Changing a minibinder against a Streptomyces HEPN domain protein

The target was a SAV-6107-like HEPN domain-containing protein from Streptomyces.

Target sequence: MTDRIPRPRKAAPQSNTPNPQAGAGKPTVTPPGVTALIAALGDDGVRRLGRQRRTPGAAGALADLVWSTACEADYLHAHLYRHADHLRDWLDALTTHPPAKGILPPLGHVADQYAARLVQQMSQLTLVLKIYQATLGTPGS

Starting binder: SILKIFSNRANAKLIKLIITYFKSEGENGSEDGSEEDEKIVNIMLKMFLKSLGISDPSAVEEVKKELKQVALSEDPKKILRYIVKLAQ

Computed backbone of the complex, before any changes:
Amino acid sequence: MTDRIPRPRKAAPQSNTPNPQAGAGKPTVTPPGVTALIAALGDDGVRRLGRQRRTPGAAGALADLVWSTACEADYLHAHLYRHADHLRDWLDALTTHPPAKGILPPLGHVADQYAARLVQQMSQLTLVLKIYQATLGTPGS
Amino acid sequence: SILKIFSNRANAKLIKLIITYFKSEGENGSEDGSEEDEKIVNIMLKMFLKSLGISDPSAVEEVKKELKQVALSEDPKKILRYIVKLAQ
């Protein structure tokens, strides 16, 4: 006996954005710093790390070092990816149109500098993660 | 003293952390220093030196003595910048 007002049923909220231009040239990029933290510590371990940064003394300082090292790696990776993506677009344009004489790839040495810094940063993240895990009493690999 | 330790920015931050602990221990933290903090610092130093190929316990102890002297007698920021400069 309840009088029902007809209501058009809308589709579930759209969580995915339509992307008809899913080209093969843009892979999903995951930040390597946070990825390494999750791989080593798990999601709960990363949350624990975040809380430990507020602990005074050596434990908190080490936790902050691990966190900041991962954040810096993600910063370097974002800049490297942006520069590499720009270079790729520039090279793709060259294969589509004849190059003008004397045109050189822009900013290639900048990408090399970010790449070198990122490789070193990831090596150091591995080290500080092992140290952190050792201070938790977890067997290191 | 001259520390010939290969380093980059993360190495410099790790060394600075260790030096800061030793400076705090020497100035007014002897009763305030926890056994947990000392254990953590010793693990950090041992594993850092191992990453540089230094695993001999007497060599590790000698580097520890050098870092303590640096912490007591020199500005840790100056030494950290020196280590960073060597890494470049």

All structures and binding effects here are a model's plausible guesses, computed rather than measured.

With R9K and A10T, the binder was predicted to bind just as tightly as the incumbent, the best design so far, which at this point was the start. Binder Arg9 had formed a salt bridge with target Glu72, though near the like-charged Arg117; lysine found no steady partner. Binder Thr10 kept alanine's contact with target Gln124, added packing on Leu65 and Thr69, and hydrogen-bonded to Thr69 and Gln121. These gains brought no net advantage, and neither change was kept.

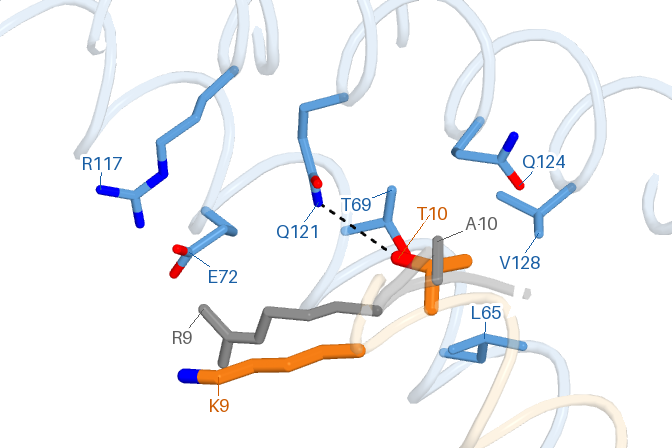
R9K and A10T near target Thr69, Glu72, Gln121 and Gln124, with old side chains gray, new ones orange and target residues blue. Each close-up shows one of several predicted models, with close polar atoms joined by dashes; the text counts only contacts that most of the models share.

Following K13H, the binder was expected to bind less tightly. Histidine, in the binder's second helix, still packed on target Leu65 and added a hydrogen bond to Gln124. The contacts did not explain the decline, though lysine's flexible chain may have fitted better than a ring.

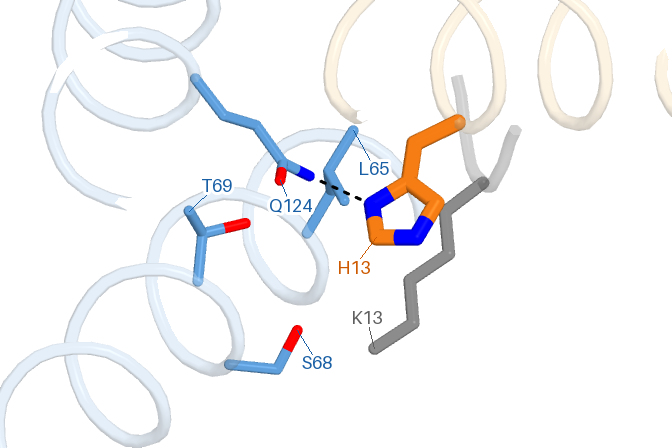
K13H beside target Leu65, Ser68, Thr69 and Gln124.

The computed affinity of the K13F and D37S variant came out far behind, and the model could not place the binder reliably. Binder Asp37, in the third helix, had packed on target Gly57 and Ala58 and hydrogen-bonded to the Ala58 backbone. Serine may have been too short for that job, but the ring replacing binder Lys13 could also have been responsible.

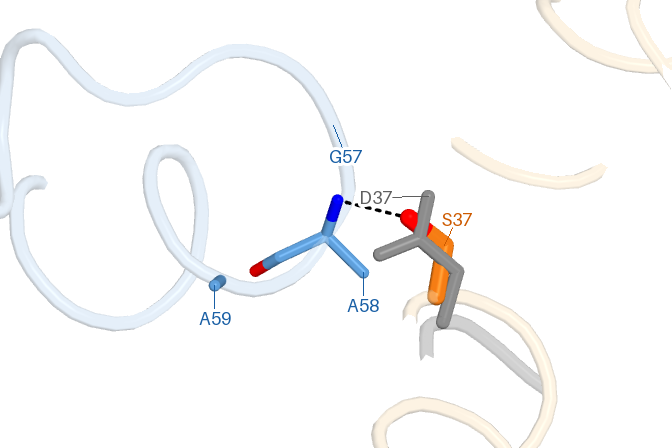
D37S beside target Gly57, Ala58 and Ala59.

S24K tended to leave predicted binding alone. Neither side chain at this position in the binder's second helix steadily touched the target. The salt bridge from binder Arg9 to target Glu72 disappeared without evident cost, suggesting that it mattered little.

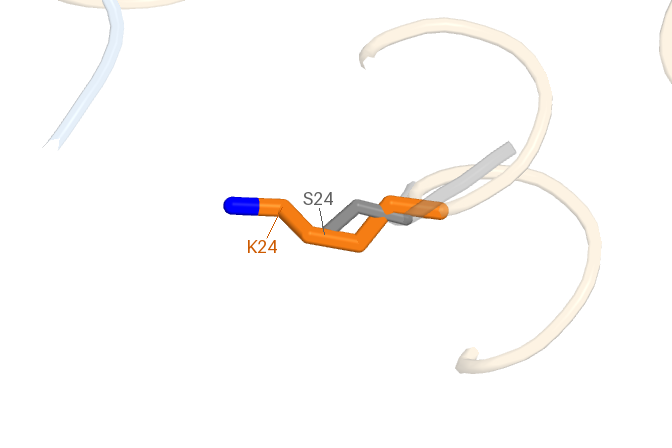
S24K, with no target residue close enough to draw.

L14H appeared strongly detrimental to modelled binding. Binder Leu14 had packed against target Leu65, whereas histidine only grazed Leu65 and Ile131, and the Arg9 salt bridge was again absent. A polar ring was probably a poor partner for this greasy surface.

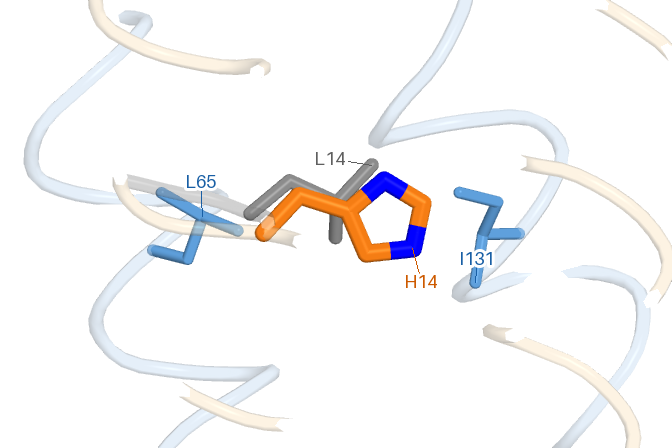
L14H beside target Leu65 and Ile131.

With L14I, the binder was predicted to hold the target just as tightly. Isoleucine traded target Leu65 for Leu127 and Val128, and the binder's salt bridge again lapsed. Either aliphatic side chain seemed to serve here, and Leu14 stayed.

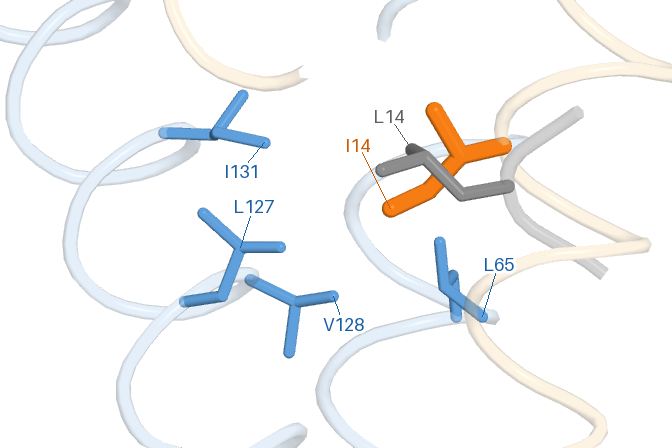
L14I among target Leu65, Leu127, Val128 and Ile131.

Following K13R and L14Y, the binder was expected to bind much less tightly. Binder Arg13 kept the packing on target Leu65 and hydrogen-bonded to Ser68. Binder Tyr14 reached target Leu65, Leu127, Val128 and Ile131 and hydrogen-bonded to the Val128 backbone, while the Arg9 salt bridge was lost. Richer contacts did not mean a better fit. A bulky, polar ring at position 14 may have been costly, as with histidine, but the two changes were not separated.

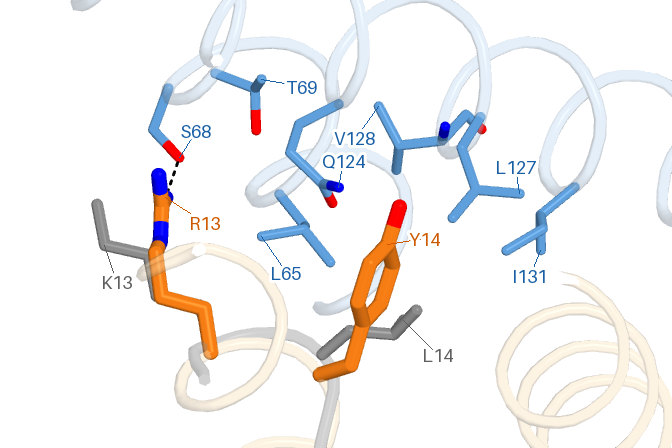
K13R and L14Y near target Leu65, Ser68, Leu127, Val128 and Ile131.

The computed affinity of the L17I variant came out ahead, making it the incumbent. In the binder's second helix, Leu17 had packed only on target Ala61; isoleucine covered Ala58, Ala61 and Leu65. Binder Asp37 also gained a hydrogen bond to the target's Ala59 backbone, although the Arg9 salt bridge went. Branching closer to the backbone plausibly let isoleucine nestle against the small alanines of this target helix.

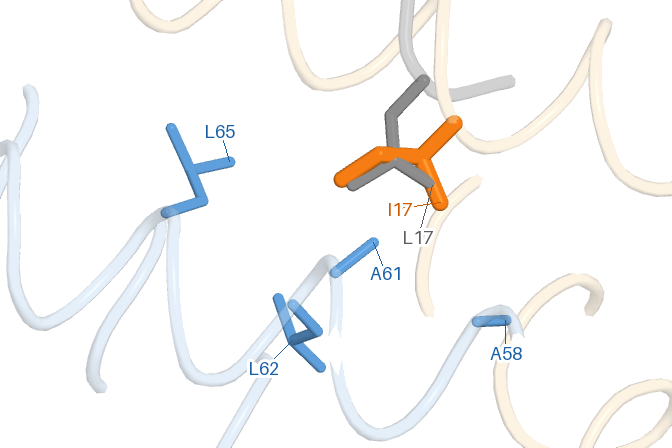
L17I against target Ala58, Ala61, Leu62 and Leu65.

Together, D37E and M44K tended to worsen predicted binding severely, leaving no trustworthy arrangement of the complex. Binder Asp37 had hydrogen-bonded to the backbone of target Ala58 and Ala59, and binder Met44 had lain against target Leu62 and Ile131. Glutamate may have overshot the backbone, or lysine may have brought a charge into a hydrophobic patch; either could account for the result.

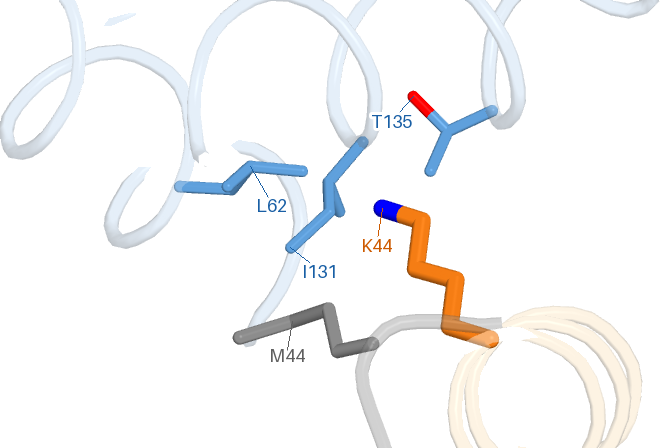
M44K near target Leu62, Ile131 and Thr135, with the variant laid onto the earlier design's pose.

M47I appeared inconsequential for modelled binding. In the binder's third helix, isoleucine packed on target Lys130 and Ile131 just as methionine had, so either nonpolar chain seemed adequate. Binder Lys50 came near the like-charged target Lys130, with no net penalty evident. Met47 remained.

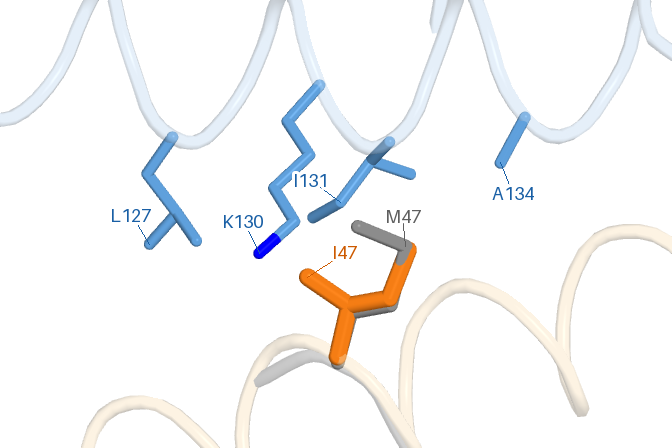
M47I beside target Leu127, Lys130, Ile131 and Ala134.

With S30G, the binder was predicted to bind just as tightly. This binder loop position had no lasting target contact before or after, so removing its side chain presumably cost the interface nothing.

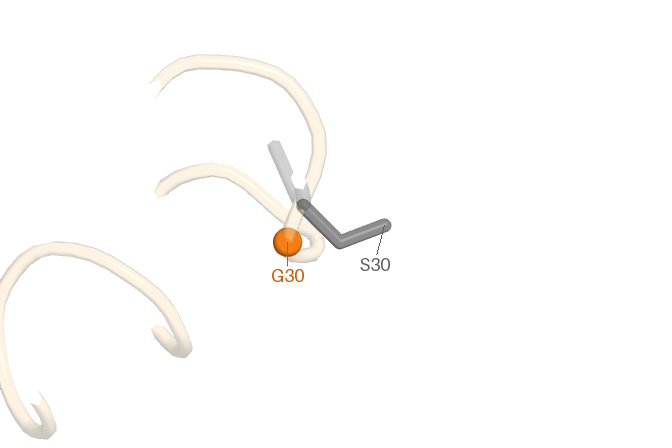
S30G, with no target residue near enough to show.

Following I40T, the binder was expected to bind as tightly as the incumbent. Ile40, in the binder's third helix, had packed on target Ala58, Ala59 and Thr135; threonine exchanged Ala58 for Leu62. A smaller side chain with the same branching apparently sufficed, but the incumbent stood.

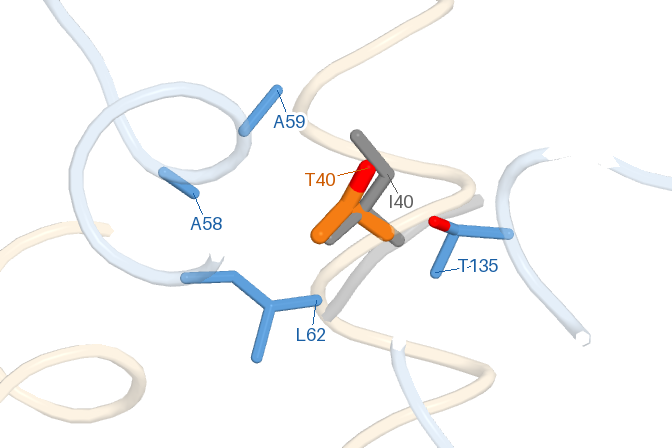
I40T among target Ala58, Ala59, Leu62 and Thr135.

The computed affinity of the I40P variant came out far behind. Proline touched only target Thr135, and the contacts around it shifted. Binder Asp37 lost its packing on target Gly57 and its hydrogen bond to Ala58, binder Ile17 moved from Ala58 to Leu62, and binder Thr20 and Tyr21 met Ala58 instead. Proline lacks the backbone hydrogen that a helix needs, so it probably distorted the segment carrying Asp37.

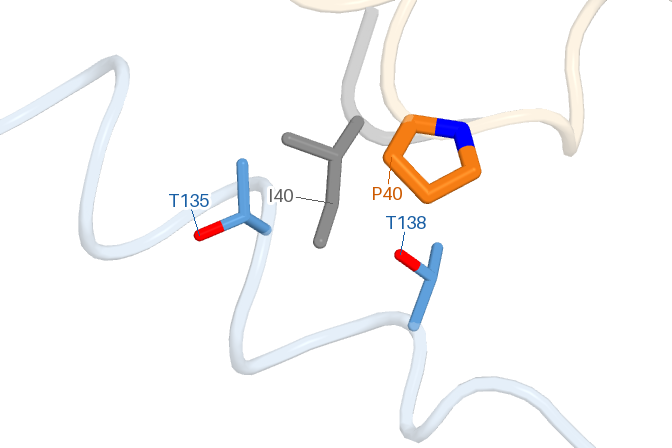
I40P near target Thr135 and Thr138, with the old binder laid onto the new pose.

I40T combined with M44I tended to improve predicted binding, and this variant became the incumbent. Binder Thr40 packed on target Ala58, Ala59 and Leu62, while binder Ile44 merely brushed Ile131, giving up methionine's packing on Leu62 and Ile131. Elsewhere, binder Leu14 gained target Leu127 as binder Ser51 lost it, Ile17 gained target Leu62, and Glu36 gained target Ala59. Since I40T alone had been neutral, M44I seemed to make the difference, though it may have needed Thr40. Shorter side chains perhaps let the neighbouring binder residues settle closer.

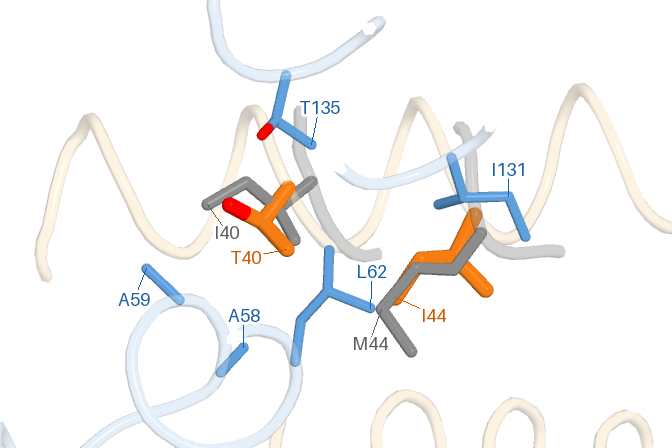
I40T and M44I near target Ala58, Ala59, Leu62, Ile131 and Thr135.

I43L with M47F appeared detrimental to modelled binding. Binder Leu43 kept isoleucine's contacts with target Ala134 and Thr135, but Phe47 retained only Ile131 and lost Lys130. Binder Lys39 reached target Thr135, while binder Leu14 lost Leu127. The rigid ring may have disturbed the fit, although neither change was tested alone.

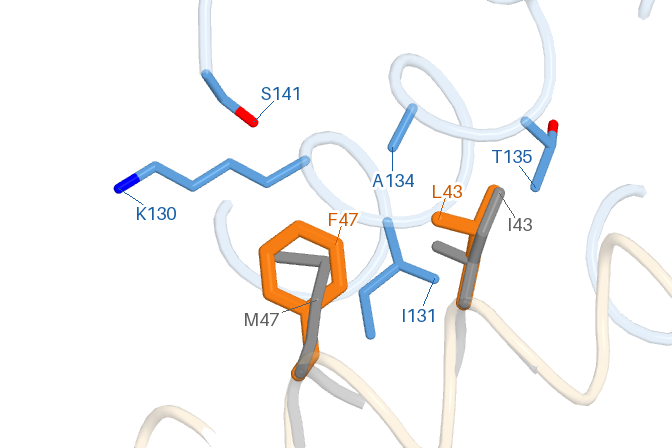
I43L and M47F beside target Lys130, Ile131, Ala134 and Thr135.

With R9K and T40V, the binder was predicted to bind just as tightly as the incumbent. At binder position 9, both side chains only skimmed target Gln124. Binder Val40 kept threonine's contacts with target Ala58, Ala59 and Leu62 and added Thr135, suggesting that the hydroxyl was dispensable. Neither change was carried forward.

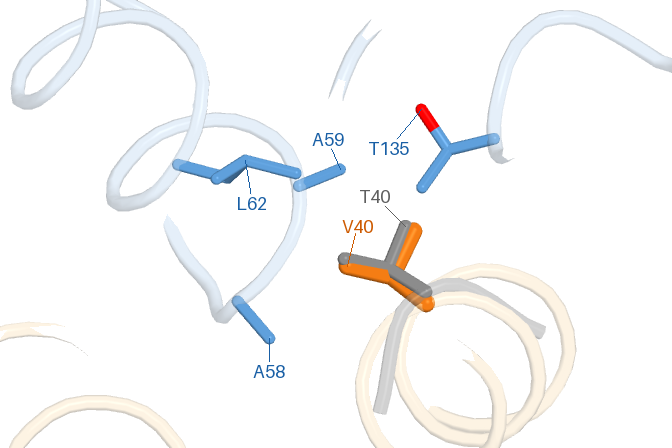
T40V among target Ala58, Ala59, Leu62 and Thr135.

The best design overall carried L17I, I40T and M44I. Its predicted binding was far better than the start's, and its interface was modelled with confidence.

Final binder: SILKIFSNRANAKLIKIIITYFKSEGENGSEDGSEEDEKTVNIILKMFLKSLGISDPSAVEEVKKELKQVALSEDPKKILRYIVKLAQ

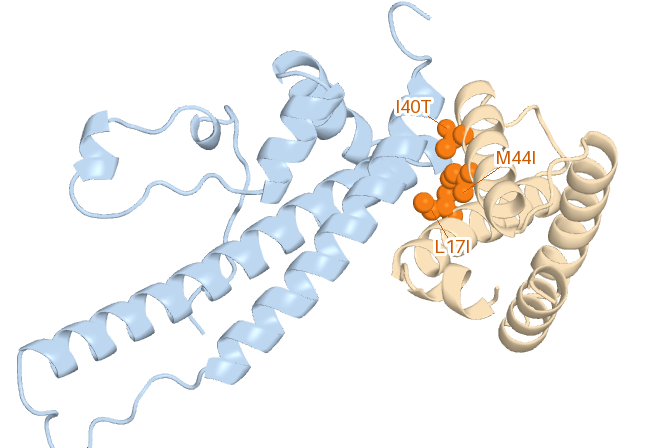
The final complex, with the target pale blue, the binder pale orange and side chains differing from the start as orange spheres.

For this target, the predictions favored compact aliphatic side chains against a largely hydrophobic helical surface. On the binder's second helix, position 14 suited leucine or isoleucine, with the final Leu14 meeting target Leu65, Leu127, Val128 and Ile131. Position 17 preferred isoleucine against target Ala58, Ala61 and Leu62, and position 13 did better with lysine than histidine beside target Leu65.

On the binder's third helix, the predictions favored keeping Asp37 against the backbone of target Ala58 and Ala59, though it was never changed alone. Position 40 accepted isoleucine, threonine or valine, and isoleucine at 44 did well alongside Thr40. Binder Ile43 covered target Ala134 and Thr135, while methionine or isoleucine at 47 covered Lys130 and Ile131. Binder Asn8 and Glu36, never varied, added hydrogen bonds to target Ser123 and Gln52, respectively.

The predictions argued against histidine at binder positions 13 or 14 and proline at 40. Less certainly, because they came in pairs, they also disfavored aromatic rings at 13, 14 or 47, replacements for Asp37, and lysine at 44. The changes at binder positions 9, 24 and 30 mattered little, and added contacts were no guarantee of tighter predicted binding.